# A three-helix minibinder against a TipAS domain

## The starting design

The starting design was a 77-residue minibinder of three helices, modelled against the TipAS antibiotic-recognition domain of an actinomycete protein. Nothing was tested at the bench, and all structures and binding effects here are model predictions.

Target sequence: MALTLTRLQHVAVCRRLGFASKKEMSGIKLTKEEQKELFGDGFSEEYADEAEQWWGETEAWKQSQRRTSKYTKDDWAEVKAEMDATNAAFASAMTDGAPATSERAMDAAEAHRMHIQNQFYDLTPEGHRNLGDMYVADPRFSKTYEDIKPGMAQYVRDAIHANADRAAGQQS

Starting binder: DDDDYDDAELISEVLNELFEFPPFLFELKKENGLTDEQVSEMIANALDYFEAEFKENGVSDDNANFFGQLFMAMFPQ

Predicted starting complex, target first:
């Protein structure tokens, strides 16, 4: 049995190798077999997709592209150092027994939000809730946090929501 | 602290690849009428794929973790 890459993964590999162009990627349509392989039997073939402010053409993507296209080696090192610092802040708060709703945990969540906002795209506390929910929606999303410390994905999600609640309460 | 040139070069190259993925996924969603749940599944699959690719190419566990967290930040939902 041959190792089967999904169509998505196959195209991502082609882009890594420099074979794909924007023209080659344009108009890619999945066969019914590829749809089934990616999504299972529940995929409907008659989607009328009008949702076309999806992320790839959103203002957030445009901001990220503009900012990161100019990043130097040192800029990326700083991005990593900031992410490491937010991860350490969450992990140490958990180790010390601080609740996810504590000021300490909420401040770590705010640092995480500001990290993304300063380095990539404008991110409101409400938009930040959606990222937190993503981290716990699937083990594949949780893994990067769970590898640091068991339970951290849920802790981070809860701290993000608590911080967003704090920000909303300050509005009256 | 002295950063290894190879690490910084690798980070830049990997992130440039990761930033090409959102417009590809957007085009796929548009051409095939995918739901948000289907897109979420594709993002999760891509994350697994990139993590495996990073480890096969000698990316440290620390850097692979960073790339995964950053990759997820690119898809605010």
């Amino acid at each position: 049995m041959a190792l089967t890459l999904t169509r998505l993964q196959h195209v991502a590999v082609c882009r890594r190798l420099g074979f794909a162009s924007k023209k080659e990627m344009s108009g890619i349509k999945l066969t019914k077999e590829e749809q089934k392989e990616l999504f299972g039997d529940g995929f409907s073939e008659e989607y009328a997709d009008e949702a076309e402010q999806w992320w790839g053409e959103t203002e957030a993507w445009k901001q990220s592209q503009r900012r990161t296209s100019k990043y130097t080696k040192d800029d990326w090192a700083e991005v990593k150092a900031e992410m490491d610092a937010t991860n350490a802040a969450f992990a140490s708060a958990m180790t010390d027994g601080a609740p996810a709703t504590s000021e300490r945990a909420m401040d770590a969540a705010e640092a995480h939000r500001m990290h993304i906002q300063n380095q990539f795209y404008d991110l409101t506390p409400e938009g930040h809730r959606n990222l937190g929910d993503m981290y716990v929606a699937d083990p594949r999303f949780s893994k990067t946090y769970e590898d640091i410390k068991p339970g951290m994905a849920q802790y981070v999600r809860d701290a993000i929501h608590a911080n967003a609640d704090r920000a909303a309460g300050q509005q009256s | 602290d002295d950063d290894d040139y190879d690490d910084a070069e690798l980070i830049s190259e990997v992130l440039n690849e990761l930033f090409e993925f959102p417009p590809f996924l957007f085009e796929l969603k548009k051409e095939n009428g995918l739901t948000d749940e289907q897109v979420s599944e594709m993002i999760a699959n891509a994350l697994d794929y990139f993590e495996a690719e990073f480890k096969e190419n000698g990316v440290s566990d620390d850097n692979a973790n960073f790339f995964g967290q950053l990759f997820m930040a690119m898809f605010p939902q």

Binder helix 1 ran past target K73, W76, W61 and W54, and its far end met the target's M25–L30 stretch. Helix 2 lay against target R140 and F141. Helix 3 faced a largely hydrophobic surface that included target M83, I116, F120, Y121 and M134.

Each mutant was made from the best design so far, called the template, and compared with it. All changes are in the binder.

## Helix 1 and the R140 face

L15I, in helix 1, was predicted to bind better. The isoleucine rested on target W76 as the leucine had, and further along, binder F24 picked up a contact with target I28. A branched aliphatic side chain suits a tryptophan ring either way, so the contacts do not fully explain the gain. This mutant became the template.

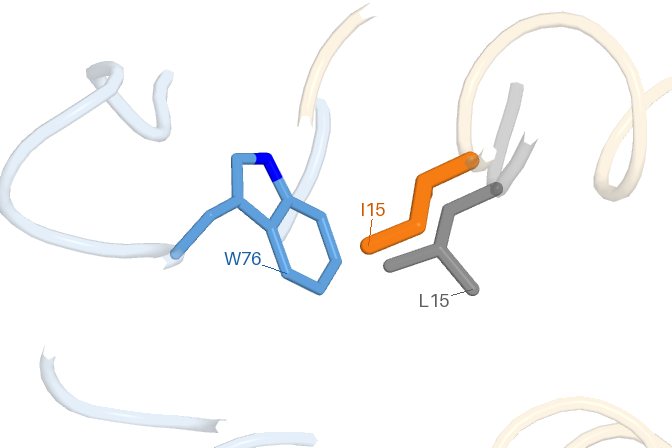
L15I beside target W76, with the old side chain in gray, the new one in orange and target residues in blue. In every panel, a dashed line is a polar contact in that particular model; some don't hold up in repeat predictions, and the text doesn't count them.

The combination of N32L, E41T and D48P was strongly disfavored by the calculation, which gave no reliable binding pose. In the template, binder N32 had hydrogen-bonded to the backbone of target I28 and L30, while binder E41 formed a salt bridge with target R140 and binder D48 lay against that arginine. The mutant removed these polar groups and put a proline into helix 2, so no single change can be blamed.

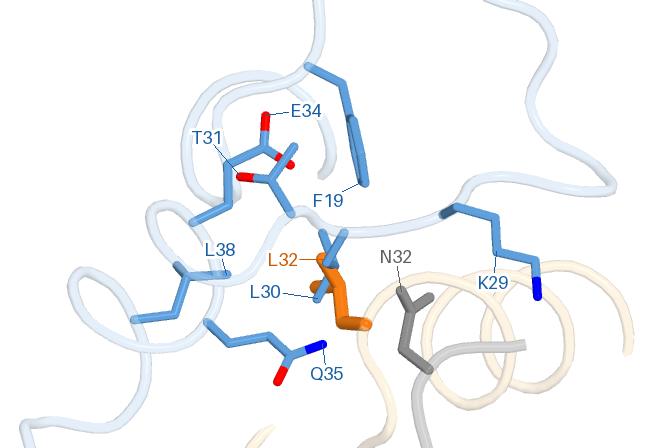
N32L overlaid on the template's pose, near target K29, L30, T31 and Q35.

## The Y121 pocket and the end of helix 1

A73I, in helix 3, was a poorer predicted binder. The isoleucine kept the alanine's backbone hydrogen bond to target Y121 and added packing against target I116, F120 and Y121. However, the binder shifted, its F19 leaving target W76 and its L28 and N32 losing contacts with target I28. The extra bulk may have cost more along helix 1 than it earned locally.

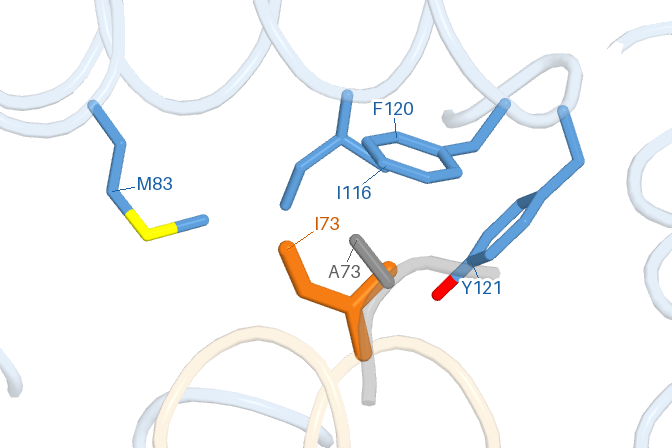
A73I among target M83, I116, F120 and Y121.

With F24E, in helix 1, the predicted loss was large. The phenylalanine had lain against target M25 and I28, whereas the glutamate found no lasting partner. The pose moved, and the hydrogen bonds from binder N32 to the target backbone disappeared. A carboxylate is costly to strip of water and was probably a poor match for this nonpolar patch.

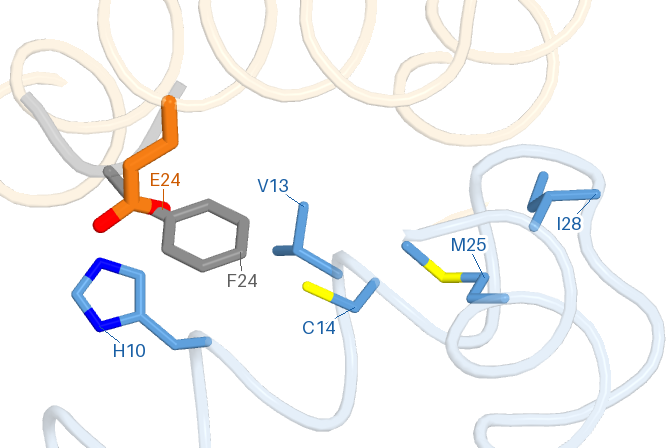
F24E near target H10, V13, C14, M25 and I28.

N32F, at the end of helix 1, left predicted binding about where it was. The asparagine's hydrogen bonds to the backbone of target I28 and L30 gave way to ring packing against target L30, F39 and F43, in a shifted pose. Hydrophobic contact seems to have roughly repaid the lost polar bonds. The template kept N32.

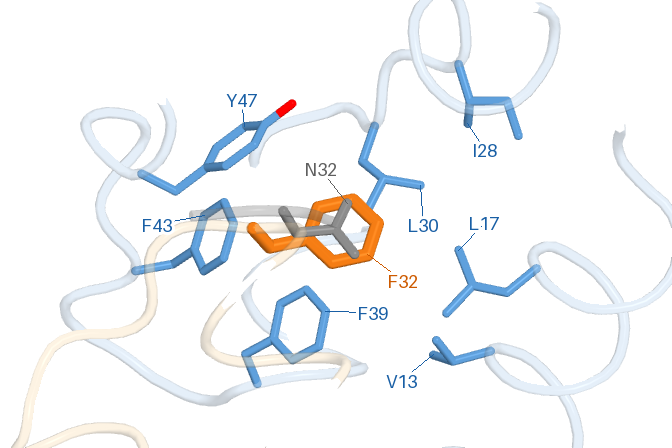
N32F with target I28, L30, F39 and F43.

Together, E20D, G68D and A73P were predicted to bind far worse, and the model could not place the binder with confidence. Binder E20 had had no regular target partner, G68 had only grazed target T144, and A73 had hydrogen-bonded through its backbone to target Y121. A proline could distort helix 3, and an aspartate at 68 could crowd the interface, but neither was tested alone.

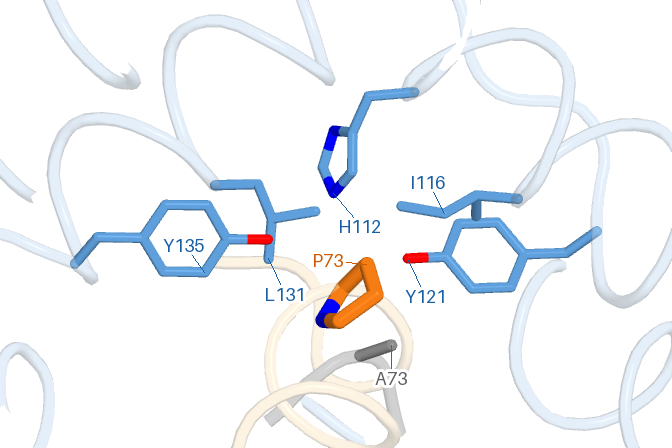
A73P overlaid on the template's pose, near target H112, I116, Y121, L131 and Y135.

## Helix 2 and its neighbors

F50L, in helix 2, was disfavored by the calculation. The phenylalanine had made no consistent target contact, and the leucine only brushed target V13 and L17. The pose changed, with binder F19 coming away from target W76. The ring may have supported the binder's own fold, although the interface contacts cannot establish that.

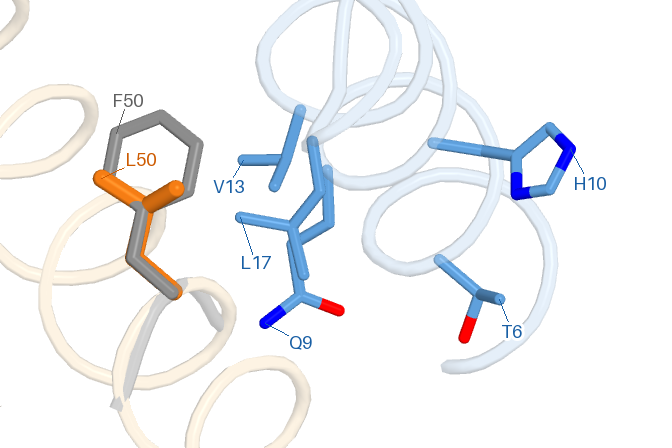
F50L near target Q9, H10, V13 and L17.

I43S, in the same helix, was predicted to destabilize the complex severely. The isoleucine had bridged target W55 and F141, while the serine reached only F141. As the binder moved, its L28 and N32 lost contacts with target I28, and its K55 came near the like-charged target K143. A small hydroxyl side chain probably left the space between the aromatic rings underfilled.

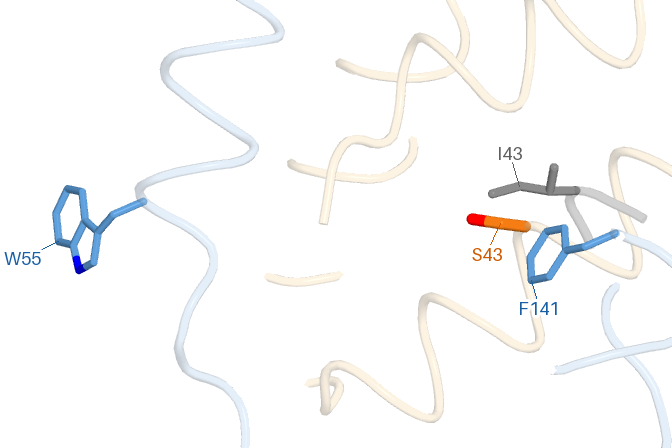
I43S with target W55 and F141.

L34I, in the loop before helix 2, was a much poorer predicted binder. The leucine had touched target F39, but the isoleucine made no persistent contact. Helix 1 was also displaced, separating binder F19, F24 and F26 from target W76, I28 and W61, respectively. Branching closer to the backbone may have altered the loop or shortened the side chain's reach.

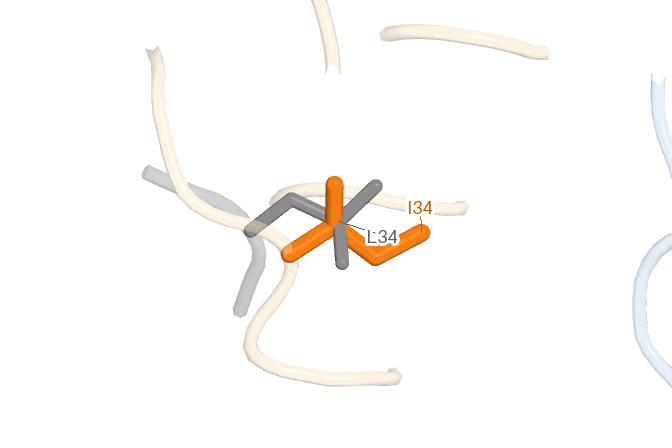
L34I, with the old binder overlaid on the new pose and no target residue near enough to be drawn.

## Helix 3 and sites on the other helices

L70F, in helix 3, brought a large predicted loss. Old and new side chains both lay against target W76 and F120, yet the binder shifted, and helix 1 gave up the same contacts with target W76, I28 and W61 as in L34I. The rigid ring may have been too bulky for a space that leucine already filled.

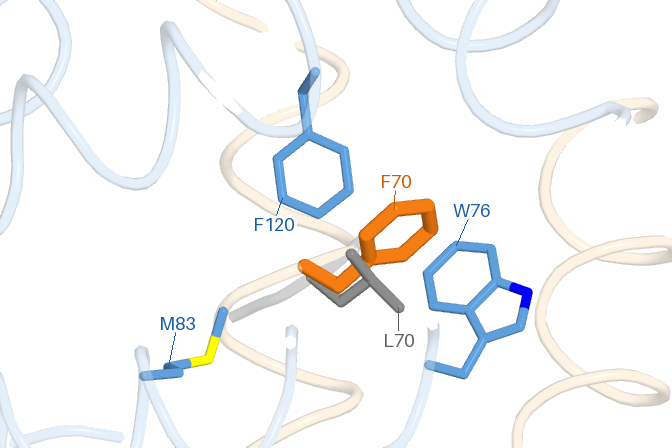
L70F among target W76, M83 and F120.

A mutant carrying E13R, G33F and F50V was predicted to bind much worse and had no dependable pose. Binder E13 and F50 had lacked stable target contacts, and loop residue G33 had just skimmed target F43 and A48. Losing a flexible glycine or shrinking residue 50 could have disturbed the fold, but the effects cannot be separated from each other or from the charge reversal.

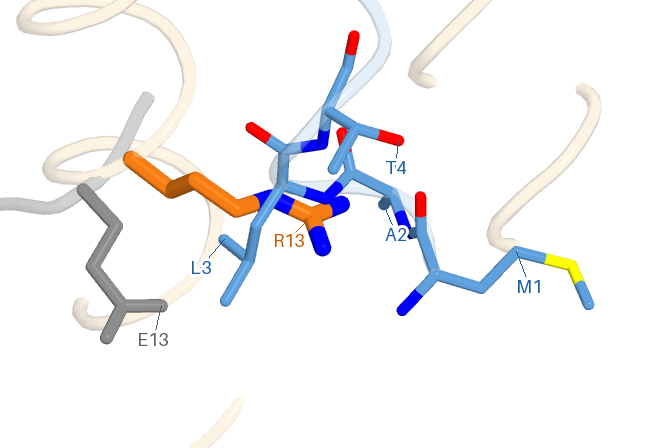
E13R overlaid on the template's pose, near target M1, A2, L3 and T4.

The calculation heavily disfavored Q69M, in helix 3, and returned no trustworthy pose. The glutamine had fitted against target M83, T144 and Y145 while hydrogen-bonding to target N87. Methionine is similar in size but has no amide, which suggests that the polar tip mattered in this otherwise largely hydrophobic region.

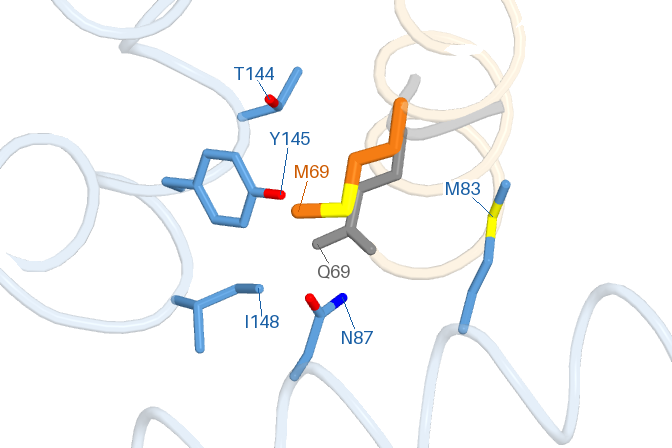
Q69M among target M83, N87, T144, Y145 and I148.

A44E, in helix 2, was likewise a far poorer predicted binder, with its placement left uncertain. The alanine had sat against target R140 and F141. Although glutamate can pair with arginine, here it probably lacked room, and it would have brought negative charge near target D138.

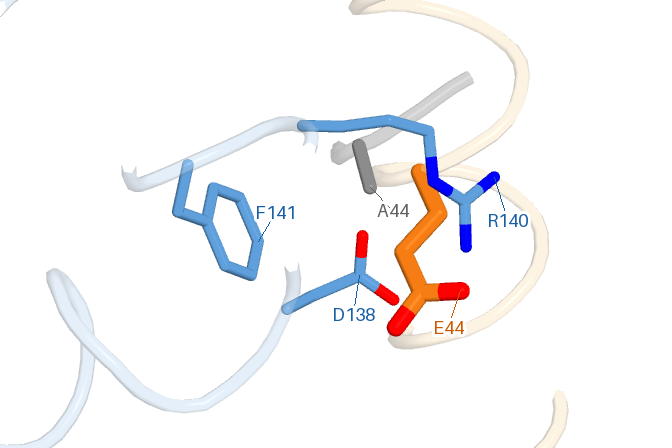
A44E beside target D138, R140 and F141.

Combining F24Y, F50A and F54H was predicted to destabilize the complex greatly, and no convincing pose emerged. Only binder F24 had been in regular contact with the target, at M25 and I28. Adding a hydroxyl there could have spoiled nonpolar packing, while replacing F50 and F54 could have weakened the binder's core. Their individual shares are unknown.

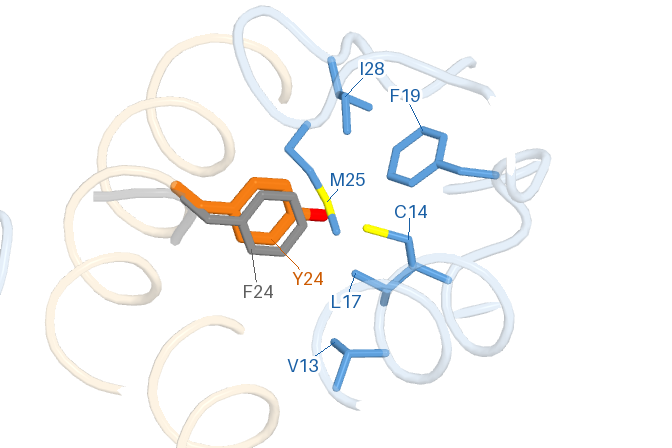
F24Y overlaid on the template's pose, near target V13, C14, L17, M25 and I28.

For F66D, in helix 3, the model gave a steep predicted loss and could not settle on a pose. The phenylalanine had covered target V79, K80 and M83. Aspartate is too short and polar to replace that packing, and any attraction to the lysine apparently did not compensate.

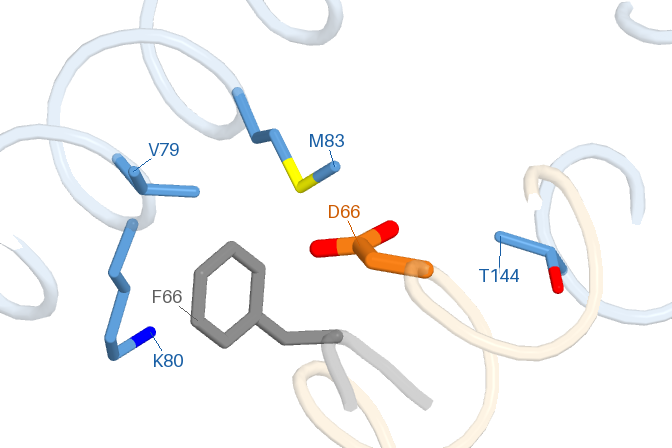
F66D with target V79, K80, M83 and T144.

M74W, near the end of helix 3, made no clear difference to predicted binding. Methionine and tryptophan each lay against target W61. The position appeared to have room for a larger hydrophobic group without gaining a new partner, and the template kept M74.

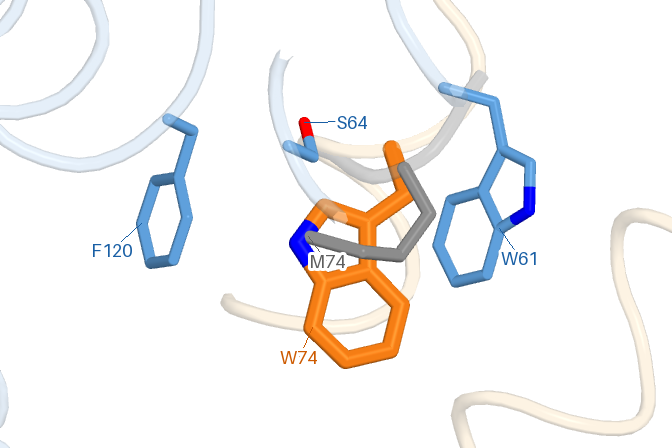
M74W near target W61, S64 and F120.

## Helix 1 along the W61–K80 surface

The mutant with A8Y, F19L and A73I was predicted to bind better. In helix 1, binder A8 had touched target K73, whereas the tyrosine spread over target W76, A77 and K80. Binder F19 had contacted target W61, T68 and W76; the leucine kept W61, reached target S64 and Q65, and made a backbone hydrogen bond to Q65. Binder I73 again packed against target I116, F120 and Y121 and kept the backbone bond to Y121.

In the shifted pose, binder Y5 and S12 gained hydrogen bonds to target D74 and W76, respectively, while binder F24 and L28 left target I28. Since A73I alone had been a predicted loss, the helix 1 changes may have accommodated it or outweighed its cost. Neither was tested separately. All three changes went into the new template.

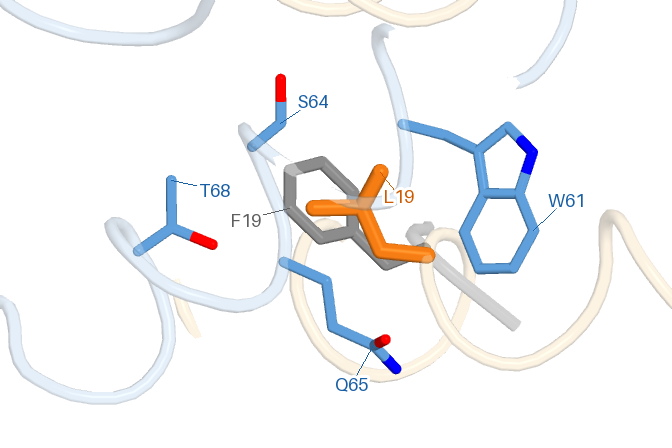
F19L with target W61, S64, Q65 and T68, the old binder overlaid on the new pose.

E9R, L28E and E53D together made a poorer predicted binder. Binder E9 had formed a salt bridge with target K73, and the arginine put a positive charge beside that lysine instead. The pose moved, and binder S12 lost its hydrogen bond to target W76. Binder positions 28 and 53 had no lasting target contacts before or after. Repulsion is a plausible cause, though it was not isolated, and the template stood.

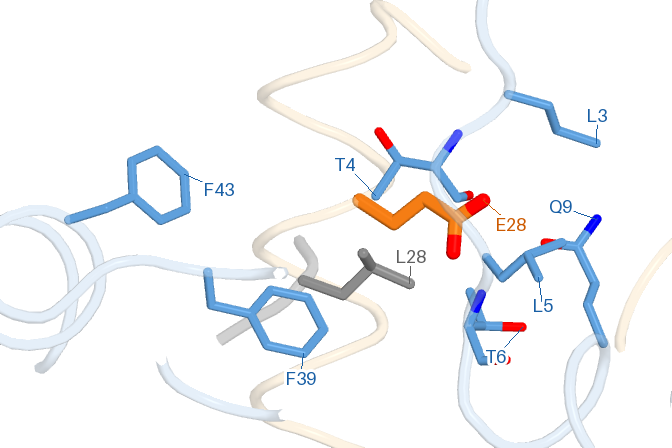
L28E near target L5, T6, Q9, F39 and F43.

## What the target wants from a binder

The best design carried A8Y, L15I, F19L and A73I. It was predicted to bind far better than the starting design, with a confidently modelled interface.

Final binder: DDDDYDDYELISEVINELLEFPPFLFELKKENGLTDEQVSEMIANALDYFEAEFKENGVSDDNANFFGQLFMIMFPQ

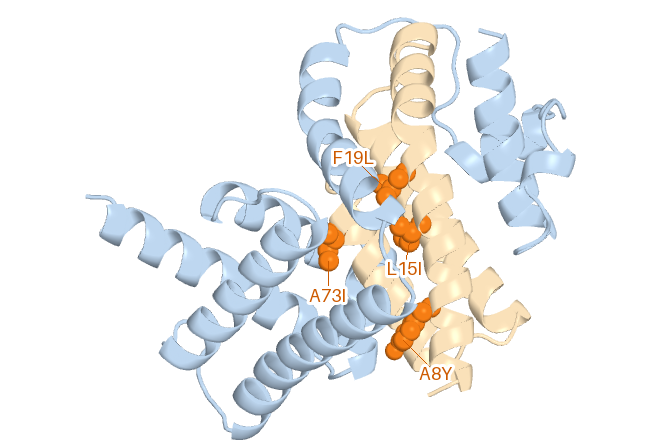
The final complex, with the target in pale blue, the binder in pale orange and the side chains that differ from the start as orange spheres.

On binder helix 3, the predictions favor an aromatic F66 over target V79, K80 and M83, an amide at Q69 for target N87, and leucine at 70 against target W76 and F120. On helix 2, they favor a hydrophobic I43 and a small A44 against target F141.

On helix 1, they favor isoleucine at 15, a nonpolar ring at 24 and, less certainly, an acid at 9 facing target K73. Binder Y8, over target W76, and L19, by target W61, were favored as a set with I73 in the target's Y121 pocket. Binder positions 32 and 74 each tolerated a large aromatic without a predicted gain.

The calculations argue against acids at binder positions 24, 44 and 66, serine at 43, methionine at 69, phenylalanine at 70 and isoleucine at 73 on its own. They also favor retaining binder L34 and F50, where even conservative changes were predicted losses despite little direct contact with the target.